Substitutions in a minibinder against a Spirosoma LuxR-type helix-turn-helix protein

The starting design is a three-helix binder of 92 residues that lays its first two helices against the target, an HTH luxR-type domain-containing protein from Spirosoma. All structures and binding outcomes here are computed, and none rests on a measurement.

Target sequence: MSKSYIRIVNQIMQYDLSKLSNRQKEILRLLAGDLSIDAISKRLSLTSRTISGHQQLIIKLLGLDNEAELIQLAKSVYL

Starting binder sequence: EDEMQAVLQLAMALAEDLLEEADRGDPSAEEEAEAILDQVINFYRRIISAVSSASSSSSDDEERAEVLRRLRRQLRGLRRLRRRVRRRRRRR

Predicted starting complex, target first:
């Protein structure tokens, strides 16, 4: 029962870059370039905590499990 | 459900972080906080719609109703926070 609702949620949690804000797309682009959180923070003039918050939210919204999957996706899109 | 609670908590924490950045003199941070909340609110609406449309053995109805009640409660919380952000943005 609860597993079928989890499956519905997971189907909606697909990576779809059109759902991301321009700032989130910038973050993804920089992740594809292997910039650290601190480097991205400096580049975009946001705190490292804010960059990490965006990263974690993007991971969940796209249905990914971790940062490595996010970086791999970013590279597939931007490289 | 645990995934949705994680999304909720991450969105609220990020929005609060962005409001703190706005207080430190970055006016674009409030705009981004509203954008993040809009993004997550729309995500919740899609989930609620999908769960509502998922049919449909009668044995699932009670579980579906409970899931929808939780999601709608969480959506109301997100909308309250977005309203607070919108009020802040209107102040000078």
């Amino acid at each position: 029962m609860s597993k079928s609702y989890i499956r519905i949620v997971n189907q909606i949690m697909q990576y779809d870059l059109s759902k991301l804000s321009n700032r989130q797309k910038e973050i993804l682009r920089l992740l594809a370039g292997d910039l650290s959180i601190d480097a991205i923070s400096k580049r975009l003039s946001l705190t490292s905590r804010t960059i990490s918050g965006h990263q974690q939210l993007i991971i969940k919204l796209l249905g990914l499990d971790n940062e490595a999957e996010l970086i791999q996706l970013a590279k597939s899109v931007y490289l | 459900e645990d995934e949705m609670q994680a999304v909720l908590q991450l969105a609220m924490a990020l929005a609060e972080d962005l409001l703190e950045e706005a207080d430190r003199g970055d006016p674009s941070a409030e705009e981004e906080a509203e954008a993040i909340l809009d993004q997550v609110i729309n995500f919740y609406r899609r989930i609620i719609s999908a769960v509502s449309s998922a049919s449909s053995s009668s044995s699932d109805d009670e579980e579906r109703a409970e899931v929808l009640r939780r999601l709608r409660r969480q959506l109301r919380g997100l909308r309250r926070l977005r309203r607070r952000v919108r009020r802040r943005r209107r102040r000078r």

Binder helix 1 runs along the target from Thr47 to Lys60, with leucines in the middle and acidic residues toward either end. Helix 2 covers target Gln24, His54, Leu57 and Leu61, and its far end joins helix 3 in touching the target's N-terminal region. Substitutions always refer to the binder. Each variant is made from the running best, initially the starting design, and compared with it.

Leu14→Ser/Val40→Met is predicted to weaken binding greatly. Originally, Leu14 of helix 1 rests on target Thr50, Gly53 and His54, and Val40 of helix 2 on target Leu57. The variant cannot be placed reliably, so its contacts are unknown. Serine may leave a hollow beside the target's glycine, while methionine may be too long for the valine's space.

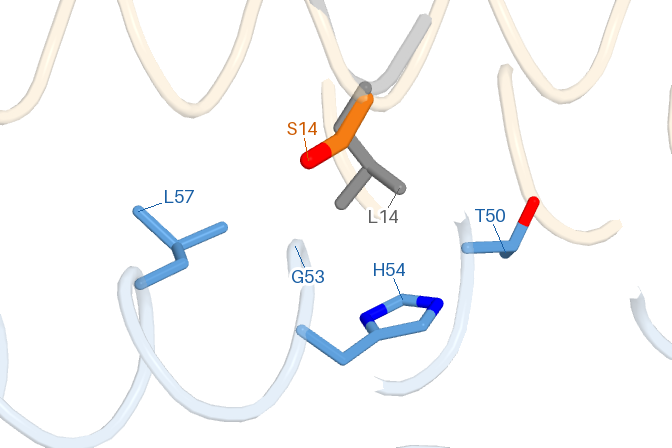
Leu14→Ser beside target Thr50, Gly53, His54 and Leu57, with the old side chain gray, the new one orange and target residues blue. Throughout, dashed lines are the polar contacts of just the one model drawn; the discussion ignores those that don't recur across predictions.

For Glu1→Tyr/Arg64→Phe, computed binding goes down. Glu1, at the binder's N terminus, only grazes target Ile6, whereas its replacement lies against target Tyr5. Phe64 in helix 3 touches Tyr5 just as the arginine does. These contacts do not explain the decline, and the starting design is kept.

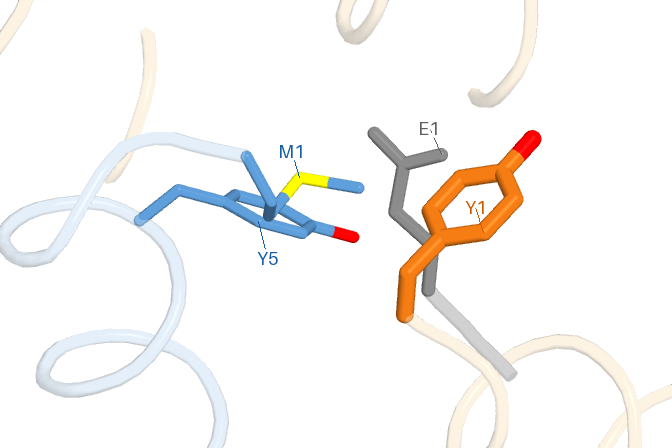
Glu1→Tyr with target Met1 and Tyr5.

Ser28→Thr/Ile47→Lys is expected to enhance affinity, and it becomes the running best. In the loop after helix 1, Thr28 brushes target Arg23, where serine has no lasting partner. In helix 2, Lys47 gives up the isoleucine's packing on target Val9 and Ile12, and binder Met4 also leaves Val9. The gain is not evident from these contacts, but it suggests that this hydrophobic patch of the target is dispensable.

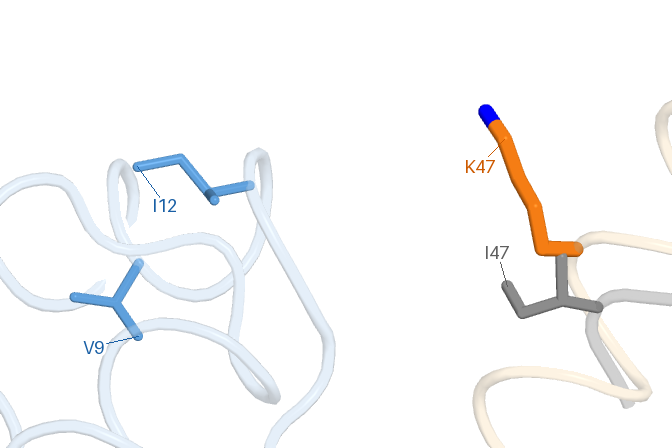
Ile47→Lys with target Val9 and Ile12.

The predicted effect of Val7→Met/Glu32→Asp is positive. Met7 in helix 1 keeps the valine's contact with target Lys60 and extends to Leu61. In helix 2, Asp32 forms a salt bridge with target Arg23, giving up the glutamate's hydrogen bond to target Ser21 and its packing on His54. Binder Leu14 also gains contact with target Leu57. Longer hydrophobic reach and a better-placed charge could both contribute. Both substitutions are carried forward in the new running best.

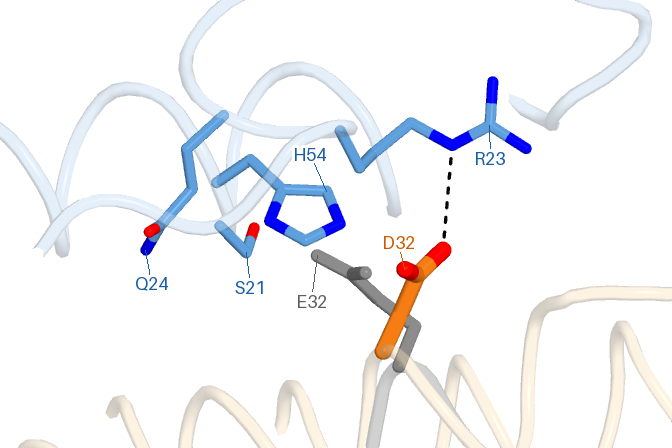
Glu32→Asp with target Ser21, Arg23, Gln24 and His54.

Leu10→Ile/Glu21→Lys is expected to hurt badly. In helix 1, Ile10 touches the same target residues as the leucine: Gln56, Leu57 and Lys60. Further along, Glu21 accepts hydrogen bonds from the target's Thr47 backbone and its Thr47 and Thr50 side chains. Lysine cannot accept these bonds and instead reaches the backbone of target Ser45. The lost network is the more visible explanation, although isoleucine's branching may matter too.

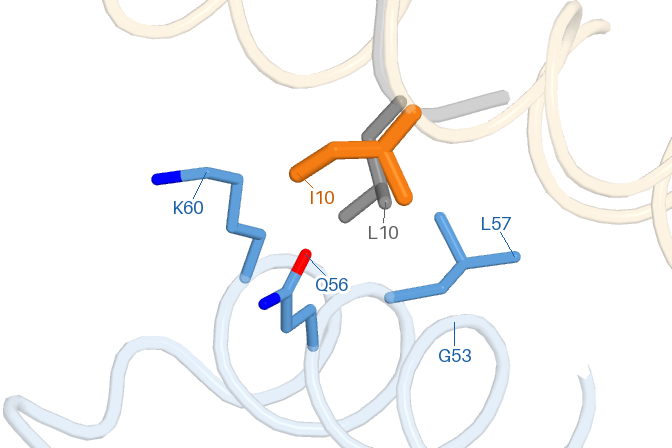
Leu10→Ile with target Gly53, Gln56, Leu57 and Lys60.

Computed binding falls with Asp17→Asn/Val40→Ile. Asn17 in helix 1 still lies against target Arg49, but a neutral hydrogen bond replaces the salt bridge. Ile40 adds target Leu61 to the valine's contact with Leu57, while binder Leu14 loses Leu57 and Glu21 loses its bond to the target's Thr47 backbone. The extra packing apparently does not offset the missing charge and these shifts.

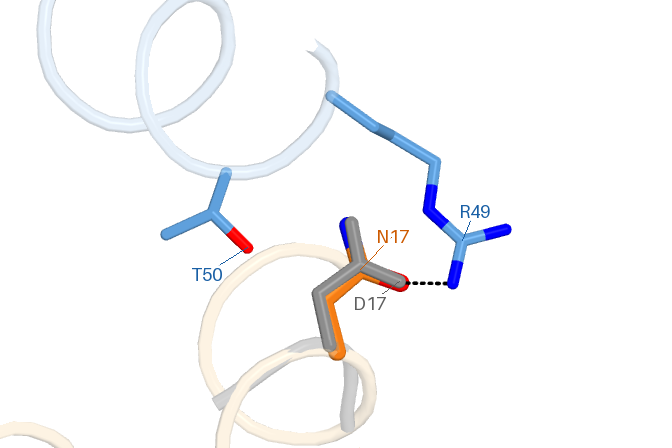
Asp17→Asn with target Arg49 and Thr50.

Leu10→Ala/Glu21→Met has a strongly negative predicted effect. Alanine keeps contact with target Lys60 but falls short of Gln56 and Leu57. Met21 packs on target Leu46 and Thr50, as the glutamate does, yet makes none of its hydrogen bonds. Filling that space thus seems insufficient, although the smaller residue at position 10 may share the cost.

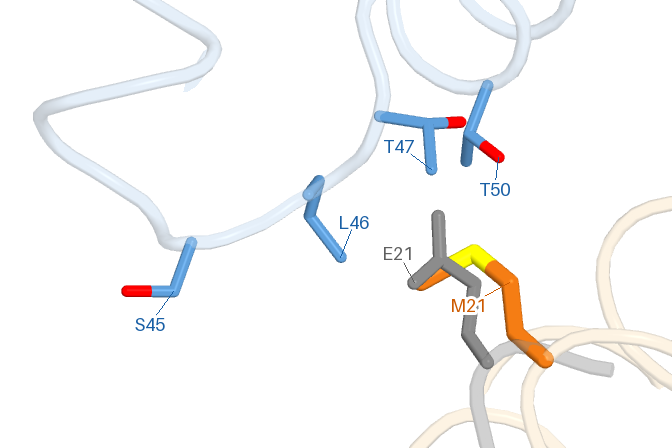
Glu21→Met with target Ser45, Leu46, Thr47 and Thr50.

With Glu3→Arg/Arg24→Lys, computed binding drops sharply. Glu3, near the start of helix 1, forms a salt bridge with target Lys60, which the arginine scarcely meets. At the helix's other end, Lys24 loses only the arginine's faint contact with target Ser45 and Thr47. Turning attraction to Lys60 into repulsion is the likelier cause.

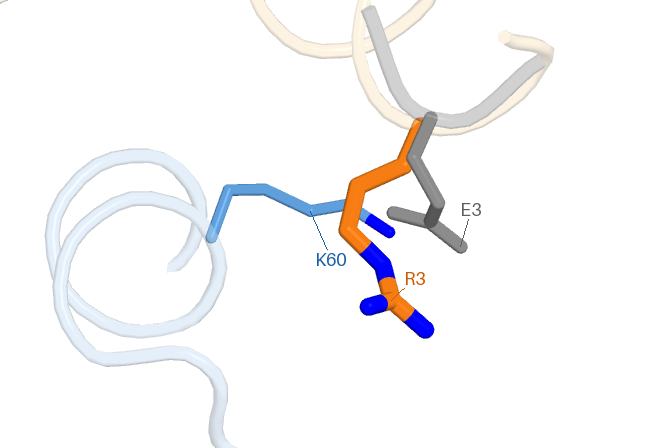
Glu3→Arg with target Lys60.

Leu14→Tyr/Gln39→Phe is expected to reduce affinity severely. In the running best, Leu14 fits among target Thr50, Gly53, His54 and Leu57. Gln39 in helix 2 hydrogen-bonds to target Gln24 and the Lys19 backbone, and rests on Leu61. No dependable binding geometry emerges for the variant. Tyrosine may overfill the leucine's site, and phenylalanine's side chain cannot make the glutamine's hydrogen bonds.

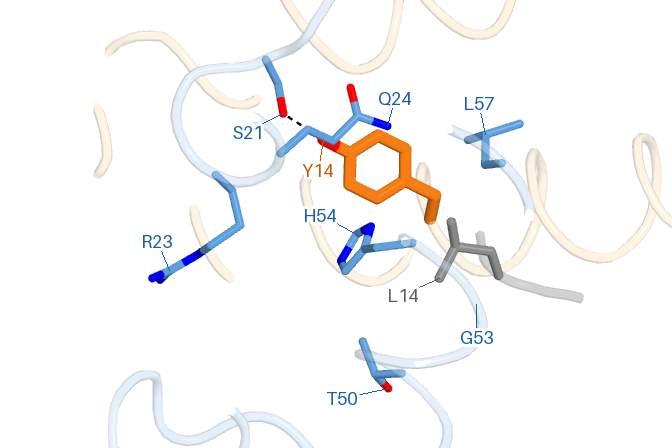
Leu14→Tyr with target residues including Thr50, Gly53, His54 and Leu57.

The predicted effect of Met7→Ser/Asp26→Phe is large and negative. Serine only skims target Leu57 and Lys60, where methionine covers Lys60 and Leu61. In the loop, Asp26 of the running best pairs with target Arg23 and touches Leu46, whereas Phe26 lies against target Ser45. Hydrophobic cover and a salt bridge disappear together, and either loss could account for the result.

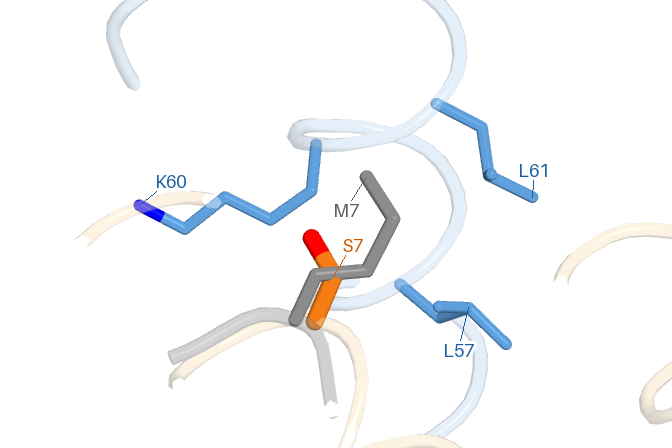
Met7→Ser with target Leu57, Lys60 and Leu61.

Leu18→Met/Gln39→Glu is predicted to weaken binding. Met18 in helix 1 keeps the leucine's contact with target His54 but loses Thr50. Glu39 stays on target Leu61 and gains a salt bridge with Lys19, at the expense of the hydrogen bonds to Gln24 and the Lys19 backbone. A backbone carbonyl needs a donor, which glutamine's amide can supply and a carboxylate cannot, so the new charge pair may be a poor trade.

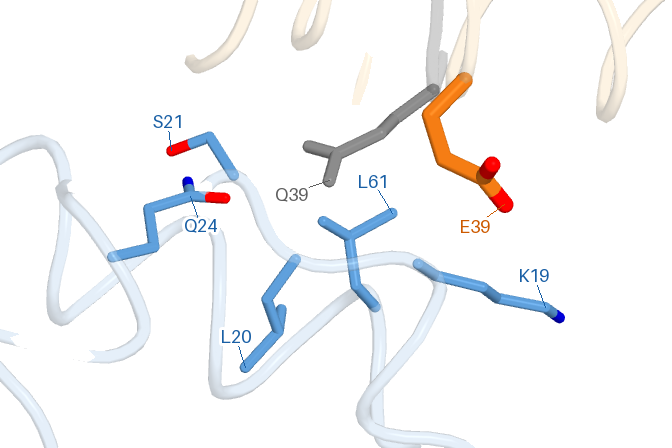
Gln39→Glu with target Lys19, Leu20, Ser21, Gln24 and Leu61.

Computed binding goes far down for Leu10→Asn/Asp17→Trp. The variant's placement is too uncertain to assign contacts. Asparagine puts a polar group where leucine packs on target Gln56, Leu57 and Lys60, and tryptophan replaces the acidic partner of target Arg49 with a bulky, neutral ring. Both changes plausibly loosen the hold of helix 1.

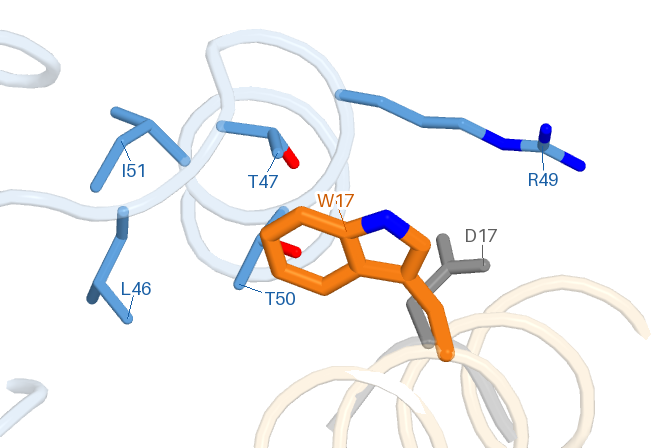
Asp17→Trp, laid onto the earlier design's pose, with target Leu46, Thr47, Arg49, Thr50 and Ile51.

Ile36→His/Val40→Trp is expected to reduce affinity substantially. Ile36 and Val40, a turn apart on helix 2, both rest on target Leu57 in the running best. With rings at both positions, no convincing complex is predicted. Histidine is a more polar neighbor for that leucine, and tryptophan probably needs more room than the site allows.

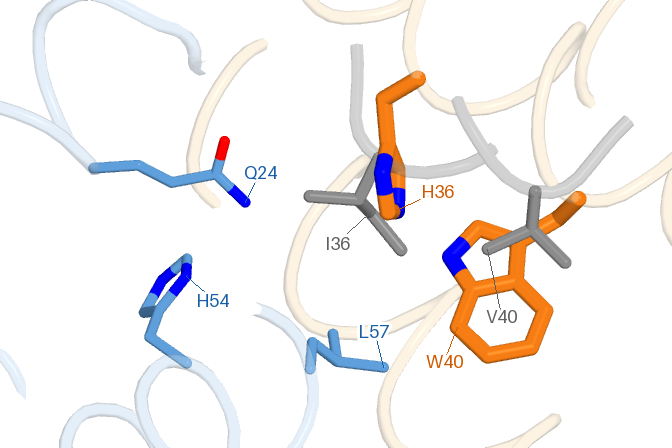
Ile36→His/Val40→Trp with target Gln24, His54 and Leu57.

Arg24→Phe/Thr28→Asp is predicted to weaken binding markedly. Phe24 finds no stable partner, where the arginine lightly touches target Ser45 and Thr47. Thr28 hydrogen-bonds to target Arg23 in the running best, but Asp28 hardly reaches it despite the complementary charge. An additional acid near binder Asp26 and Asp32 may unsettle the loop, though the contacts only partly explain so large a decline.

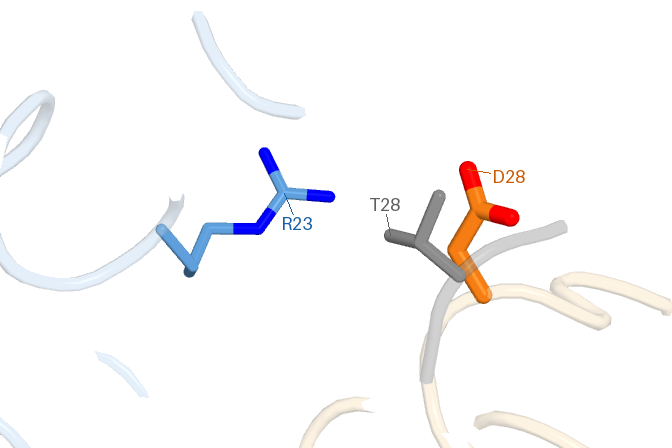
Thr28→Asp with target Arg23.

For Leu18→Trp/Val40→Phe, the predicted effect is strongly negative. Leu18 normally lies on target Thr50 and His54, and Val40 on target Leu57, but how the variant sits remains unresolved. Both replacements are hydrophobic, which points to size and shape as the difficulty: large rings may hold the binder's helices away from the target.

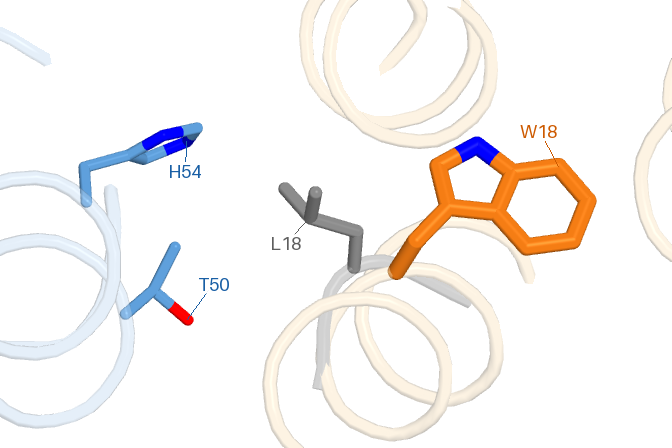
Leu18→Trp, laid onto the earlier design's pose, with target Thr50 and His54.

Leu10→Ser/Asp17→Val is expected to hurt. Ser10 retains target Leu57 but loses Gln56 and Lys60, and Val17 touches target Arg49 without a salt bridge. Binder Leu14 and Leu18 both leave target Thr50. Meanwhile, binder Glu20 pairs with Arg49 and Ala6 meets Lys60, which may partly make up for the losses.

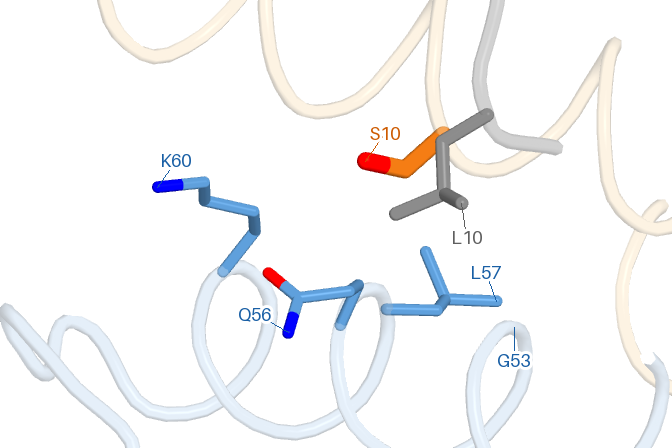
Leu10→Ser with target Gly53, Gln56, Leu57 and Lys60.

Asp17→Phe/Gln39→Trp lowers computed binding by a wide margin. The variant has no trustworthy position on the target. The substitutions remove the side chains that pair with target Arg49 and hydrogen-bond to target Gln24 and the Lys19 backbone. Aromatic rings seem poor replacements at these polar sites, and their bulk may add to the problem.

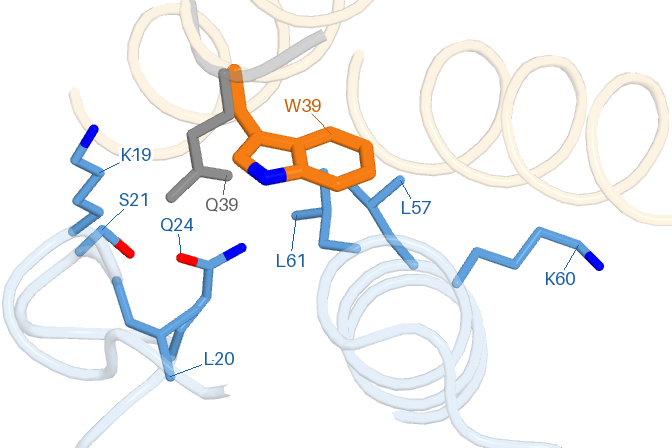
Gln39→Trp, laid onto the earlier design's pose, with target residues including Lys19, Gln24, Leu57 and Leu61.

Leu10→Ser/Ile36→Tyr is expected to reduce affinity greatly. Both original residues touch target Leu57, and the variant's docking is too doubtful to describe. Since Ser10 gives a milder decline when paired with Val17, tyrosine at position 36 probably adds a penalty, perhaps by crowding Leu57.

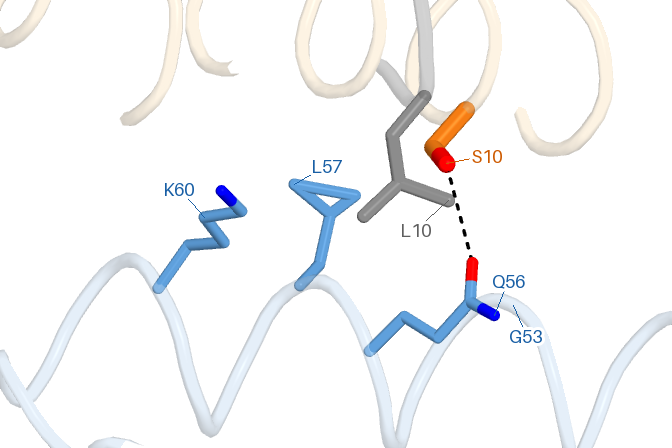
Leu10→Ser alongside target Gly53, Gln56, Leu57 and Lys60.

The best design overall carries Val7→Met/Ser28→Thr/Glu32→Asp/Ile47→Lys. It is predicted to bind much more strongly than the starting design, and its interface is modelled with confidence.

Final binder sequence: EDEMQAMLQLAMALAEDLLEEADRGDPTAEEDAEAILDQVINFYRRKISAVSSASSSSSDDEERAEVLRRLRRQLRGLRRLRRRVRRRRRRR

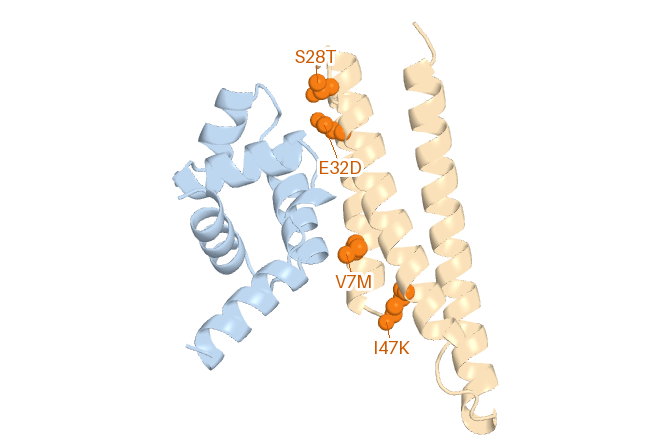
The whole final complex, with the target pale blue, the binder pale orange and side chains that differ from the start as orange spheres.

Because the substitutions come in pairs, preferences at single positions remain inferences. The predictions favor an aliphatic center over the target's Thr50 to Leu61 helix: leucine at binder positions 10, 14 and 18, methionine at 7, and compact Ile36 and Val40 against target Leu57. Packing on the target's N-terminal region appears unnecessary.

Around that center, the predictions favor specific polar partners. Binder Glu3 pairs with target Lys60 and Asp17 with Arg49, while Asp26 and Asp32, joined by neutral Thr28, engage target Arg23. Binder Glu21 accepts hydrogen bonds from target Thr47 and Thr50, and Gln39 offers an amide to target Gln24 and the Lys19 backbone. The changes to avoid, by these predictions, are aromatic rings at binder positions 14, 17, 18, 36, 39 and 40, small or polar replacements for the central leucines, and removal or reversal of the acidic charges. An added contact or salt bridge does not by itself ensure better computed binding.